Side-chain requirements of an antibody interface with a VapC family toxin

The site on this type II toxin-antitoxin system VapC family toxin, from Micropruina sp., posed a mixed chemical problem. Its largely helical surface set alanine, valine and leucine among acidic, basic and hydroxyl-bearing residues, so a binder had to cover nonpolar patches while accommodating their polar neighbours.

Target sequence: MRQSWFVDTSVLLLAAGGEHPDREPSRVFLDTAVSTGQAVHASIEAMQEYLFHRMRVTDRPRALRETRALLAVLHLHEVTAAVFRRSLGVVESTPLRGRGALHAATALEVGFDRIVTLDRDFVQVPGLVAVHPRDATAGQ

Starting antibody Fv: VH: QVQLVQSGAEVKKPGASVKLSCKASGYDFTAYIMNWVRQAPGQGLEWIGRIWPLLGYGSYAQKFQGRATLTADESTSTAYMELSSLRSEDTAVYFCARRERPGGHTFFLYWGQGTLVTVSS VL: DIQMTQSPSSLSASVGDRVTITCRASQSAGNALNWYQQKPGKAPKLLIYAASSLQSGVPSRFSGSGSGTDFTLTISSLQPEDFATYYCQQQYSKDPTFGQGTKVEIK

Structure prediction before any mutation:
């Protein structure tokens, strides 16, 4: 009966990353959700994106350990042909680029009307409300 | 296979600090939140705080905010708890415990053996 | 924070007795309620999670029930190895809290 959330990769990268004004809000959101039995959903593509960026700023062994730890925490959704087709429509009608469009399309396809993100371009996606981690935490 | 091995007993004077360790083995250290719980002689269990090694993020019970510091060293799979400005009422056995989350249900299944900290003049 | 109050503080019982320990939450804890057993000089041992789920390896004489604010741990037939202190613990809120404990003494 606990709440579920859909996140894009930006929340995960900021929580794990270096100093940034949105790091602590992202950490607090994730800690609260995980601690109170709330499900945190993402596209499986978020894991590839996370691994890619963390390998660039840390090292291969650490990036792999972090990604495996997130696999154990998150509820992940496949990128299906239906999701991919929907993502092309998102690219056509919004400023989102390919990977962001996949996150939006996945959220919509699995039935979310909100996405927790730091990327302002999600506000342009019909049917989806972009929620900052700080605001998501307030609604927990 | 999961094991949590804690550092040895400490004797401290009031006003000092203590830093305890909890070395984990048999699992992916970064995937699980580590909790710290203490128990004064003859008393119940009291939660101190938690650290998520993946994020390096610690969260604390209000009573310990400002005095307790939780850290984690991924390279040695070791969690640390530091308690400053010690008082006699901080005399307790300090446990580390790994938080489990199967199906979103949270509980402490694996515990360290405990470390006695005695604060006396 | 959700405060947990256990009852009784201690009890004495004979081998074979049915023992009942209660735990009351100051506000709803849903089913996010765990029970631990602790023997002198040892770390706590998980018995029950999610109010009523028996942890693997725990004898079936232990059972848990309740939801919301009222929870019960039952030992159907007390054994000599059940001499211990029992704690409830909620994790419905962000920060867990423990009950004060119930000491079970064997006559």

All structures and binding effects were computed with a model rather than measured. Residues were numbered sequentially along each chain, not by an antibody convention. Each mutant was compared with the parent sequence, meaning the best design up to that point.

Heavy-chain Arg50Tyr replaced a CDR-H2 residue that formed a salt bridge with target Asp31 and a hydrogen bond to target Ser35. Placed in the parent sequence, it shifted predicted binding very unfavorably. Tyrosine lay against Asp31 and hydrogen-bonded to it, but the Ser35 bond disappeared, as did the hold of heavy-chain Arg101 on target Val34. A neutral hydroxyl was probably a poor substitute for a positive group that could serve both polar partners.

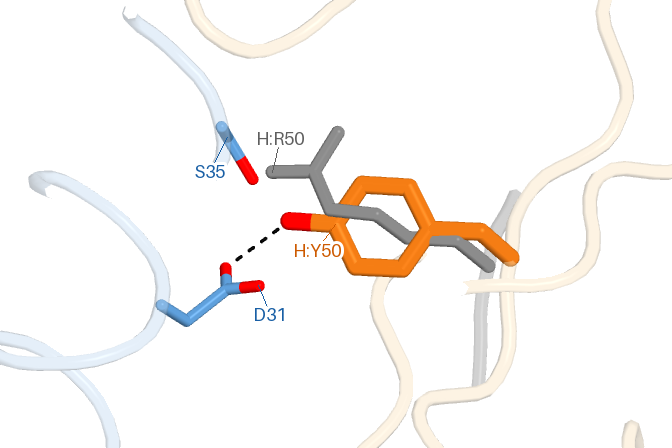
Heavy-chain Arg50Tyr with target Asp31 and Ser35, showing the old side chain in gray, the new one in orange and target residues in blue. Here and below, any dashes link polar atoms that lie close in one sampled model; the text goes by what most predictions agree on, which may be fewer bonds.

Light-chain Ser93Tyr enlarged a CDR-L3 residue that only grazed target Ser35 and Thr36. Against the parent sequence, modelled binding was far weaker. Tyrosine made only glancing contact with Thr36, and heavy-chain Arg99 gained a hydrogen bond to the target Val34 backbone. These contacts did not explain the loss.

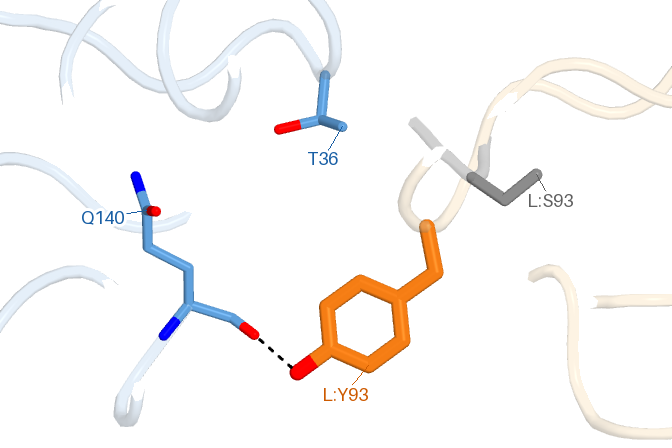
Light-chain Ser93Tyr with target Thr36 and Gln140.

Heavy-chain Trp52Lys removed a CDR-H2 ring that rested on target Leu30, Val34 and Val73. The prediction was for a much looser binder than the parent sequence. The lysine could not be placed with confidence, so its contacts were unknown. Bringing a charge to this hydrophobic patch, while taking away the ring that covered it, was plausibly costly.

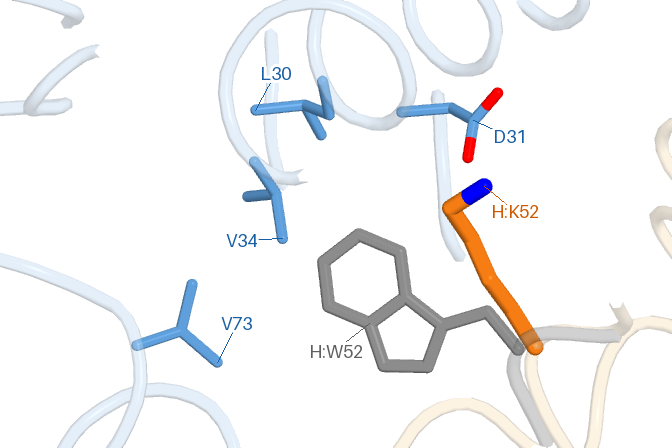
Heavy-chain Trp52Lys, laid onto the earlier design's pose, with target Leu30, Asp31, Val34 and Val73.

Light-chain Ser93Gln returned to the serine at the fringe of target Ser35 and Thr36. There was reason to expect binding neither stronger nor weaker, and the serine stayed. Glutamine brushed the same residues, suggesting that this position accepted a flexible polar chain more readily than a rigid ring but gained nothing from it.

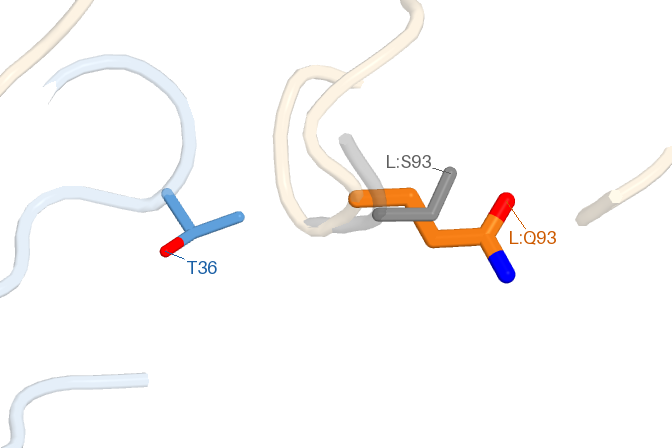
Light-chain Ser93Gln with target Thr36.

Heavy-chain Ser59Ala removed a CDR-H2 hydroxyl from a residue in marginal contact with target Asp31. In this binder, the edit boosted predicted binding, and the mutant became the parent sequence. Alanine itself remained marginal, but heavy-chain Trp52 now met target Asp31, heavy-chain Leu55 reached target Leu30, and heavy-chain Arg99 hydrogen-bonded to the target Val34 backbone. The benefit seemed indirect, perhaps from a closer seating of the surrounding loop.

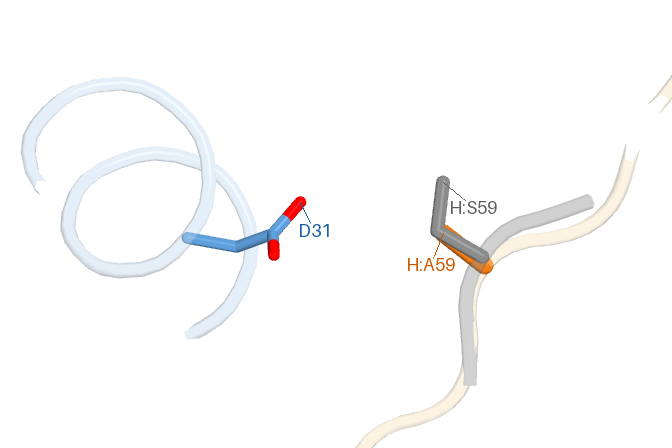
Heavy-chain Ser59Ala with target Asp31.

Heavy-chain Gly56His added a side chain where CDR-H2 skimmed target Arg27. So edited, the antibody was expected to bind about as strongly, and the glycine was retained. Histidine hydrogen-bonded to target Arg62, and heavy-chain Thr30 met target Ala69. The new bond may have done little more than replace bonds to water.

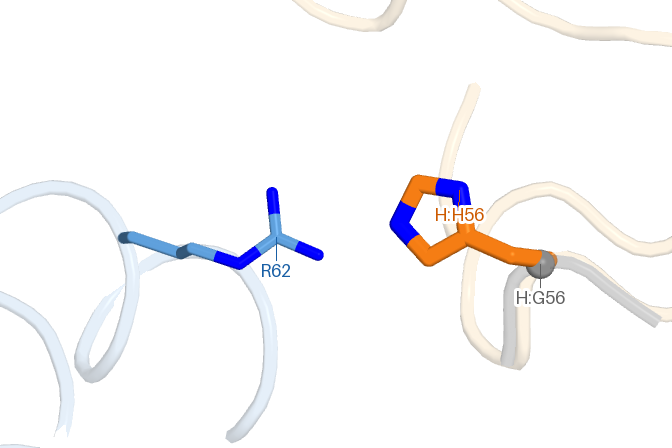
Heavy-chain Gly56His with target Arg62.

Heavy-chain Trp52Met exchanged the ring that now covered target Leu30, Asp31, Val34 and Val73. Introduced into the parent sequence, it moved computed binding in an unfavorable direction. Methionine kept only Asp31, while heavy-chain Leu55 lost target Leu30 and heavy-chain Tyr57 lost target Val28. Together with the lysine mutant, this suggested that the patch needed a broad ring, and that hydrophobicity alone was insufficient.

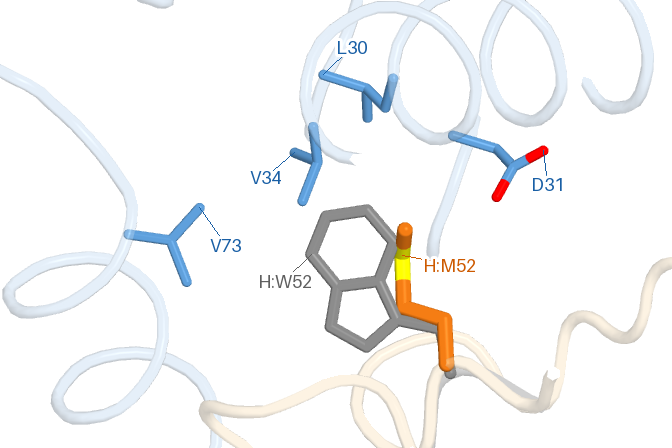
Heavy-chain Trp52Met with target Leu30, Asp31, Val34 and Val73.

Heavy-chain Thr106Met lengthened a CDR-H3 residue that hardly reached target Val34 and Ser35. Predicted binding was stronger than for the parent sequence, and the edit was carried forward. Methionine settled against target Ser35 and Thr36, although heavy-chain Arg99 stopped leaning on Val34. The longer, unbranched chain probably spanned a gap that threonine had left open.

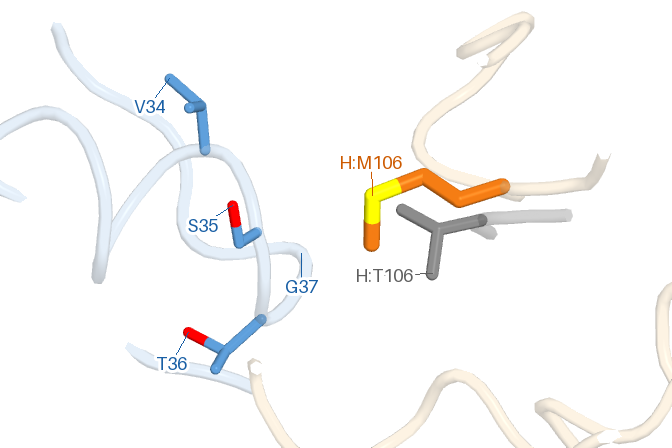
Heavy-chain Thr106Met with target Val34, Ser35, Thr36 and Gly37.

Heavy-chain Arg99Pro replaced a CDR-H3 residue that hydrogen-bonded to the target Val34 backbone and both touched and hydrogen-bonded to target Ser35. The edit likely made a tighter binder, according to the model, and this mutant became the parent sequence. Proline had no stable target contact, and heavy-chain Met106 lost its contacts with Ser35 and Thr36. However, heavy-chain Pro102 gained target Ala72, and heavy-chain Thr30 gained target Arg65 and Ala69. Proline restricts the backbone and may have favored a loop shape that fitted better overall.

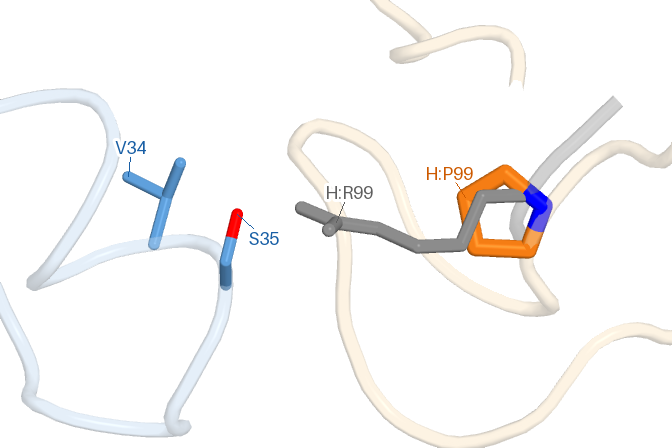
Heavy-chain Arg99Pro with target Val34 and Ser35.

Heavy-chain Tyr57Lys altered a CDR-H2 residue lying across target Glu24, Arg27, Val28 and Asp31. The computation gave reason to expect weaker binding. Lysine formed a salt bridge with Glu24 and stayed against Arg27 and Val28, and heavy-chain Gly56 gained a backbone hydrogen bond to Arg27. Contact with Asp31 was lost, however, and heavy-chain Leu55 left target Ala16 and Leu30. The new polar bonds apparently did not repay the lost packing.

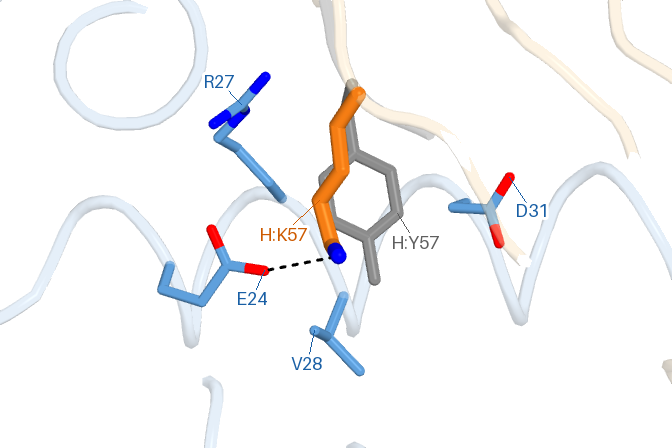
Heavy-chain Tyr57Lys with target Glu24, Arg27, Val28 and Asp31.

Heavy-chain Ala31Arg put a long, charged chain on a CDR-H1 position that sat against target Ala69. In this antibody, it reduced modelled binding. Arginine touched both Ala69 and Ala72, but heavy-chain Thr30, Leu55 and Pro102 lost target Ala69, Leu30 and Val73, respectively. Its length, or its charge beside an arginine-bearing helix, may have unsettled the fit.

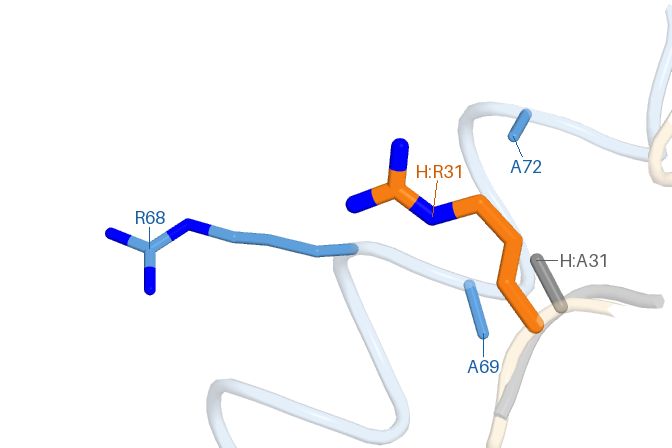
Heavy-chain Ala31Arg with target Arg68, Ala69 and Ala72.

Light-chain Tyr92His changed a CDR-L3 residue that by then made only faint contact with target Thr36. With this edit, the antibody was predicted to bind about as strongly, and the parent sequence stood. Histidine lay against target Arg2 and hydrogen-bonded to it through the backbone. Contacts so near the target's possibly mobile N-terminus may have been worth little.

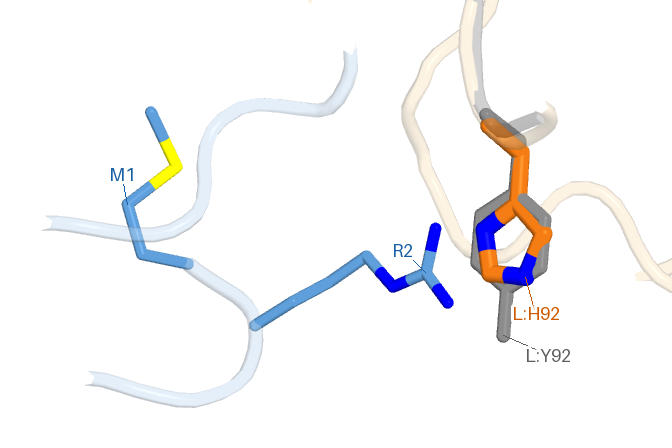
Light-chain Tyr92His with target Met1 and Arg2.

Heavy-chain Ala31Pro revisited the alanine facing target Ala69. Placed in the parent sequence, it left predicted binding about where it was and was not adopted. Proline touched Ala69 and Ala72, and heavy-chain Met106 regained target Ser35, while heavy-chain Leu55, Tyr57 and Pro102 lost target Ala16, Glu24 and Val73, respectively. Since arginine had reached the same alanines, proline was probably tolerated because it was compact and uncharged.

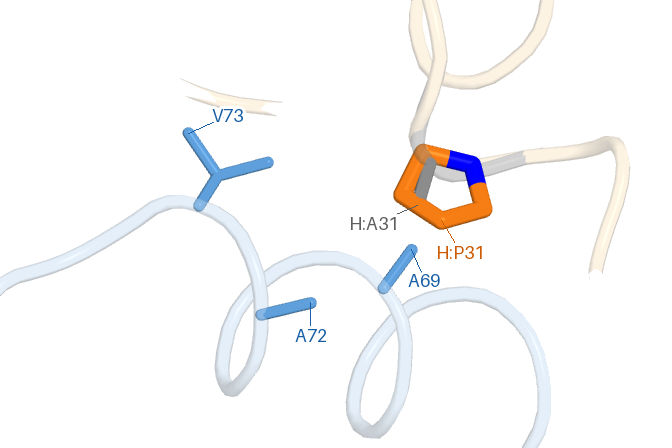
Heavy-chain Ala31Pro with target Ala69, Ala72 and Val73.

Heavy-chain Leu55Gln made polar a CDR-H2 residue that nestled among target Ala15, Ala16, Arg27 and Leu30, with a backbone hydrogen bond to Arg27. Relative to the parent sequence, computed binding was far weaker. Glutamine kept that bond but packed only against Ala15, while heavy-chain Thr30 lost target Arg65 and heavy-chain Trp52 lost target Asp31. An amide was presumably ill-suited to this mostly nonpolar recess.

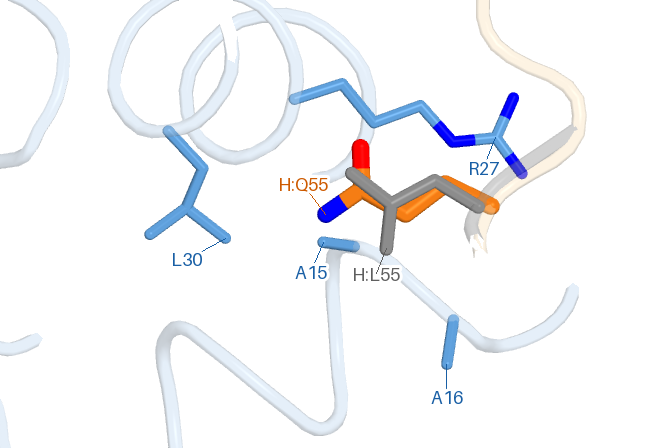
Heavy-chain Leu55Gln with target Ala15, Ala16, Arg27 and Leu30.

Heavy-chain Gly103Asp added an acid where CDR-H3 passed lightly over target Val34 and Val73. The predicted result was neither a tighter nor a looser binder, and the glycine stayed. Aspartate met Val73, but heavy-chain Pro102 lost it, and heavy-chain Leu55 and His105 lost target Ala16 and Gly37, respectively. The gain and the losses appeared to cancel.

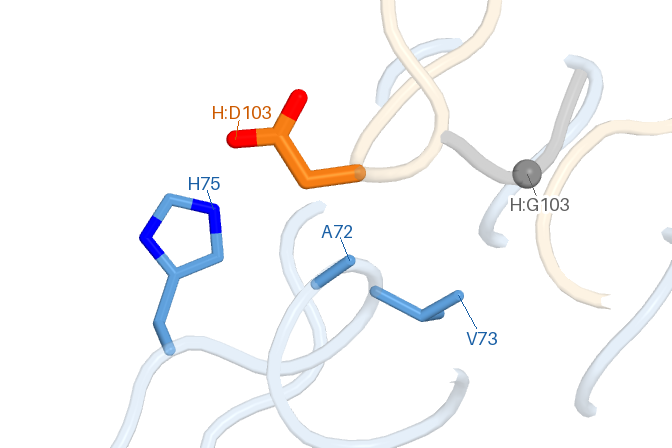
Heavy-chain Gly103Asp, with the old binder laid onto the new pose, beside target Ala72, Val73 and His75.

Heavy-chain Tyr57Trp enlarged the ring spanning target Glu24, Arg27, Val28 and Asp31. The model gave grounds to expect much weaker binding. Tryptophan hydrogen-bonded to the target Ala15 backbone but, of the former partners, retained only Arg27. Despite some new contacts elsewhere, heavy-chain Trp52 lost target Leu30 and heavy-chain Thr30 lost target Arg65 and Ala69. As lysine had also fared worse, tyrosine's particular shape seemed to matter more than bulk or an added polar bond.

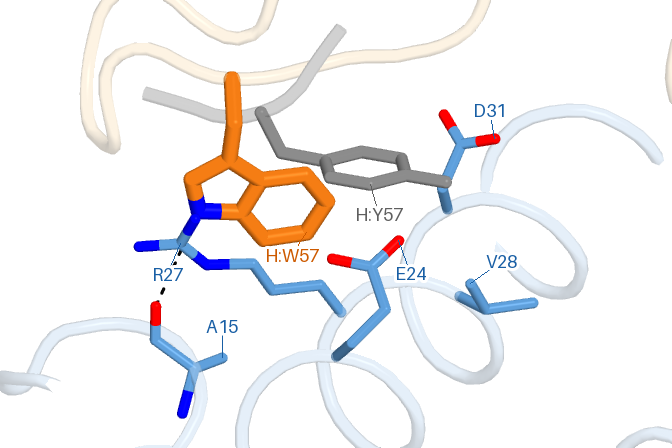
Heavy-chain Tyr57Trp with target Ala15, Glu24, Arg27, Val28 and Asp31.

The best design overall carried heavy-chain Ser59Ala + Arg99Pro + Thr106Met. It had a confidently modelled interface and was predicted to bind far better than the starting antibody.

Final sequence: VH: QVQLVQSGAEVKKPGASVKLSCKASGYDFTAYIMNWVRQAPGQGLEWIGRIWPLLGYGAYAQKFQGRATLTADESTSTAYMELSSLRSEDTAVYFCARPERPGGHMFFLYWGQGTLVTVSS VL: DIQMTQSPSSLSASVGDRVTITCRASQSAGNALNWYQQKPGKAPKLLIYAASSLQSGVPSRFSGSGSGTDFTLTISSLQPEDFATYYCQQQYSKDPTFGQGTKVEIK

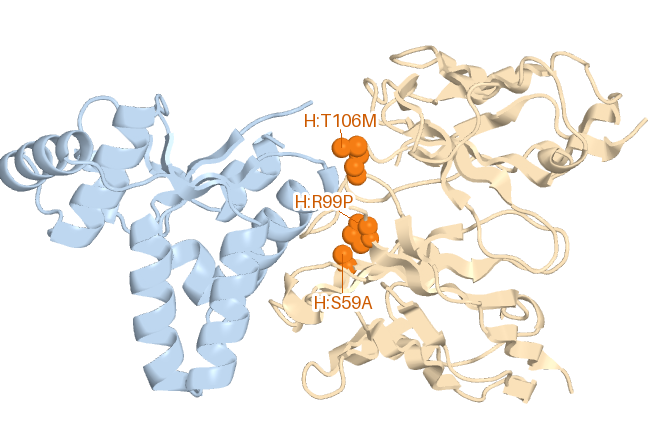
The whole final complex, with the target in pale blue, the binder in pale orange and side chains that differ from the start as orange spheres.

The predictions favored an interface built on heavy-chain CDR-H2: a broad ring at Trp52 over target Leu30, Val34 and Val73, an aliphatic chain at Leu55 beside target Ala15 and Ala16, Tyr57 along the helix from target Glu24 to Asp31, and a positive group at Arg50 serving target Asp31 and Ser35. Heavy-chain Thr30, Ala31 and Leu54 covered the helix around target Ala69, with a compact, uncharged residue preferred at position 31. In CDR-H3, Pro102 met target Ala72 and Val73, and Gly104 and His105 formed backbone hydrogen bonds with target Val34.

Around this core, the predictions favored heavy-chain Ala59, Pro99 and Met106, although none held a firm target contact in the final model, which suggested a role in positioning their neighbours. They disfavored charged or polar groups on the nonpolar patches, tyrosine at light-chain position 93, tryptophan at heavy-chain position 57, and trading close packing for an isolated hydrogen bond or salt bridge.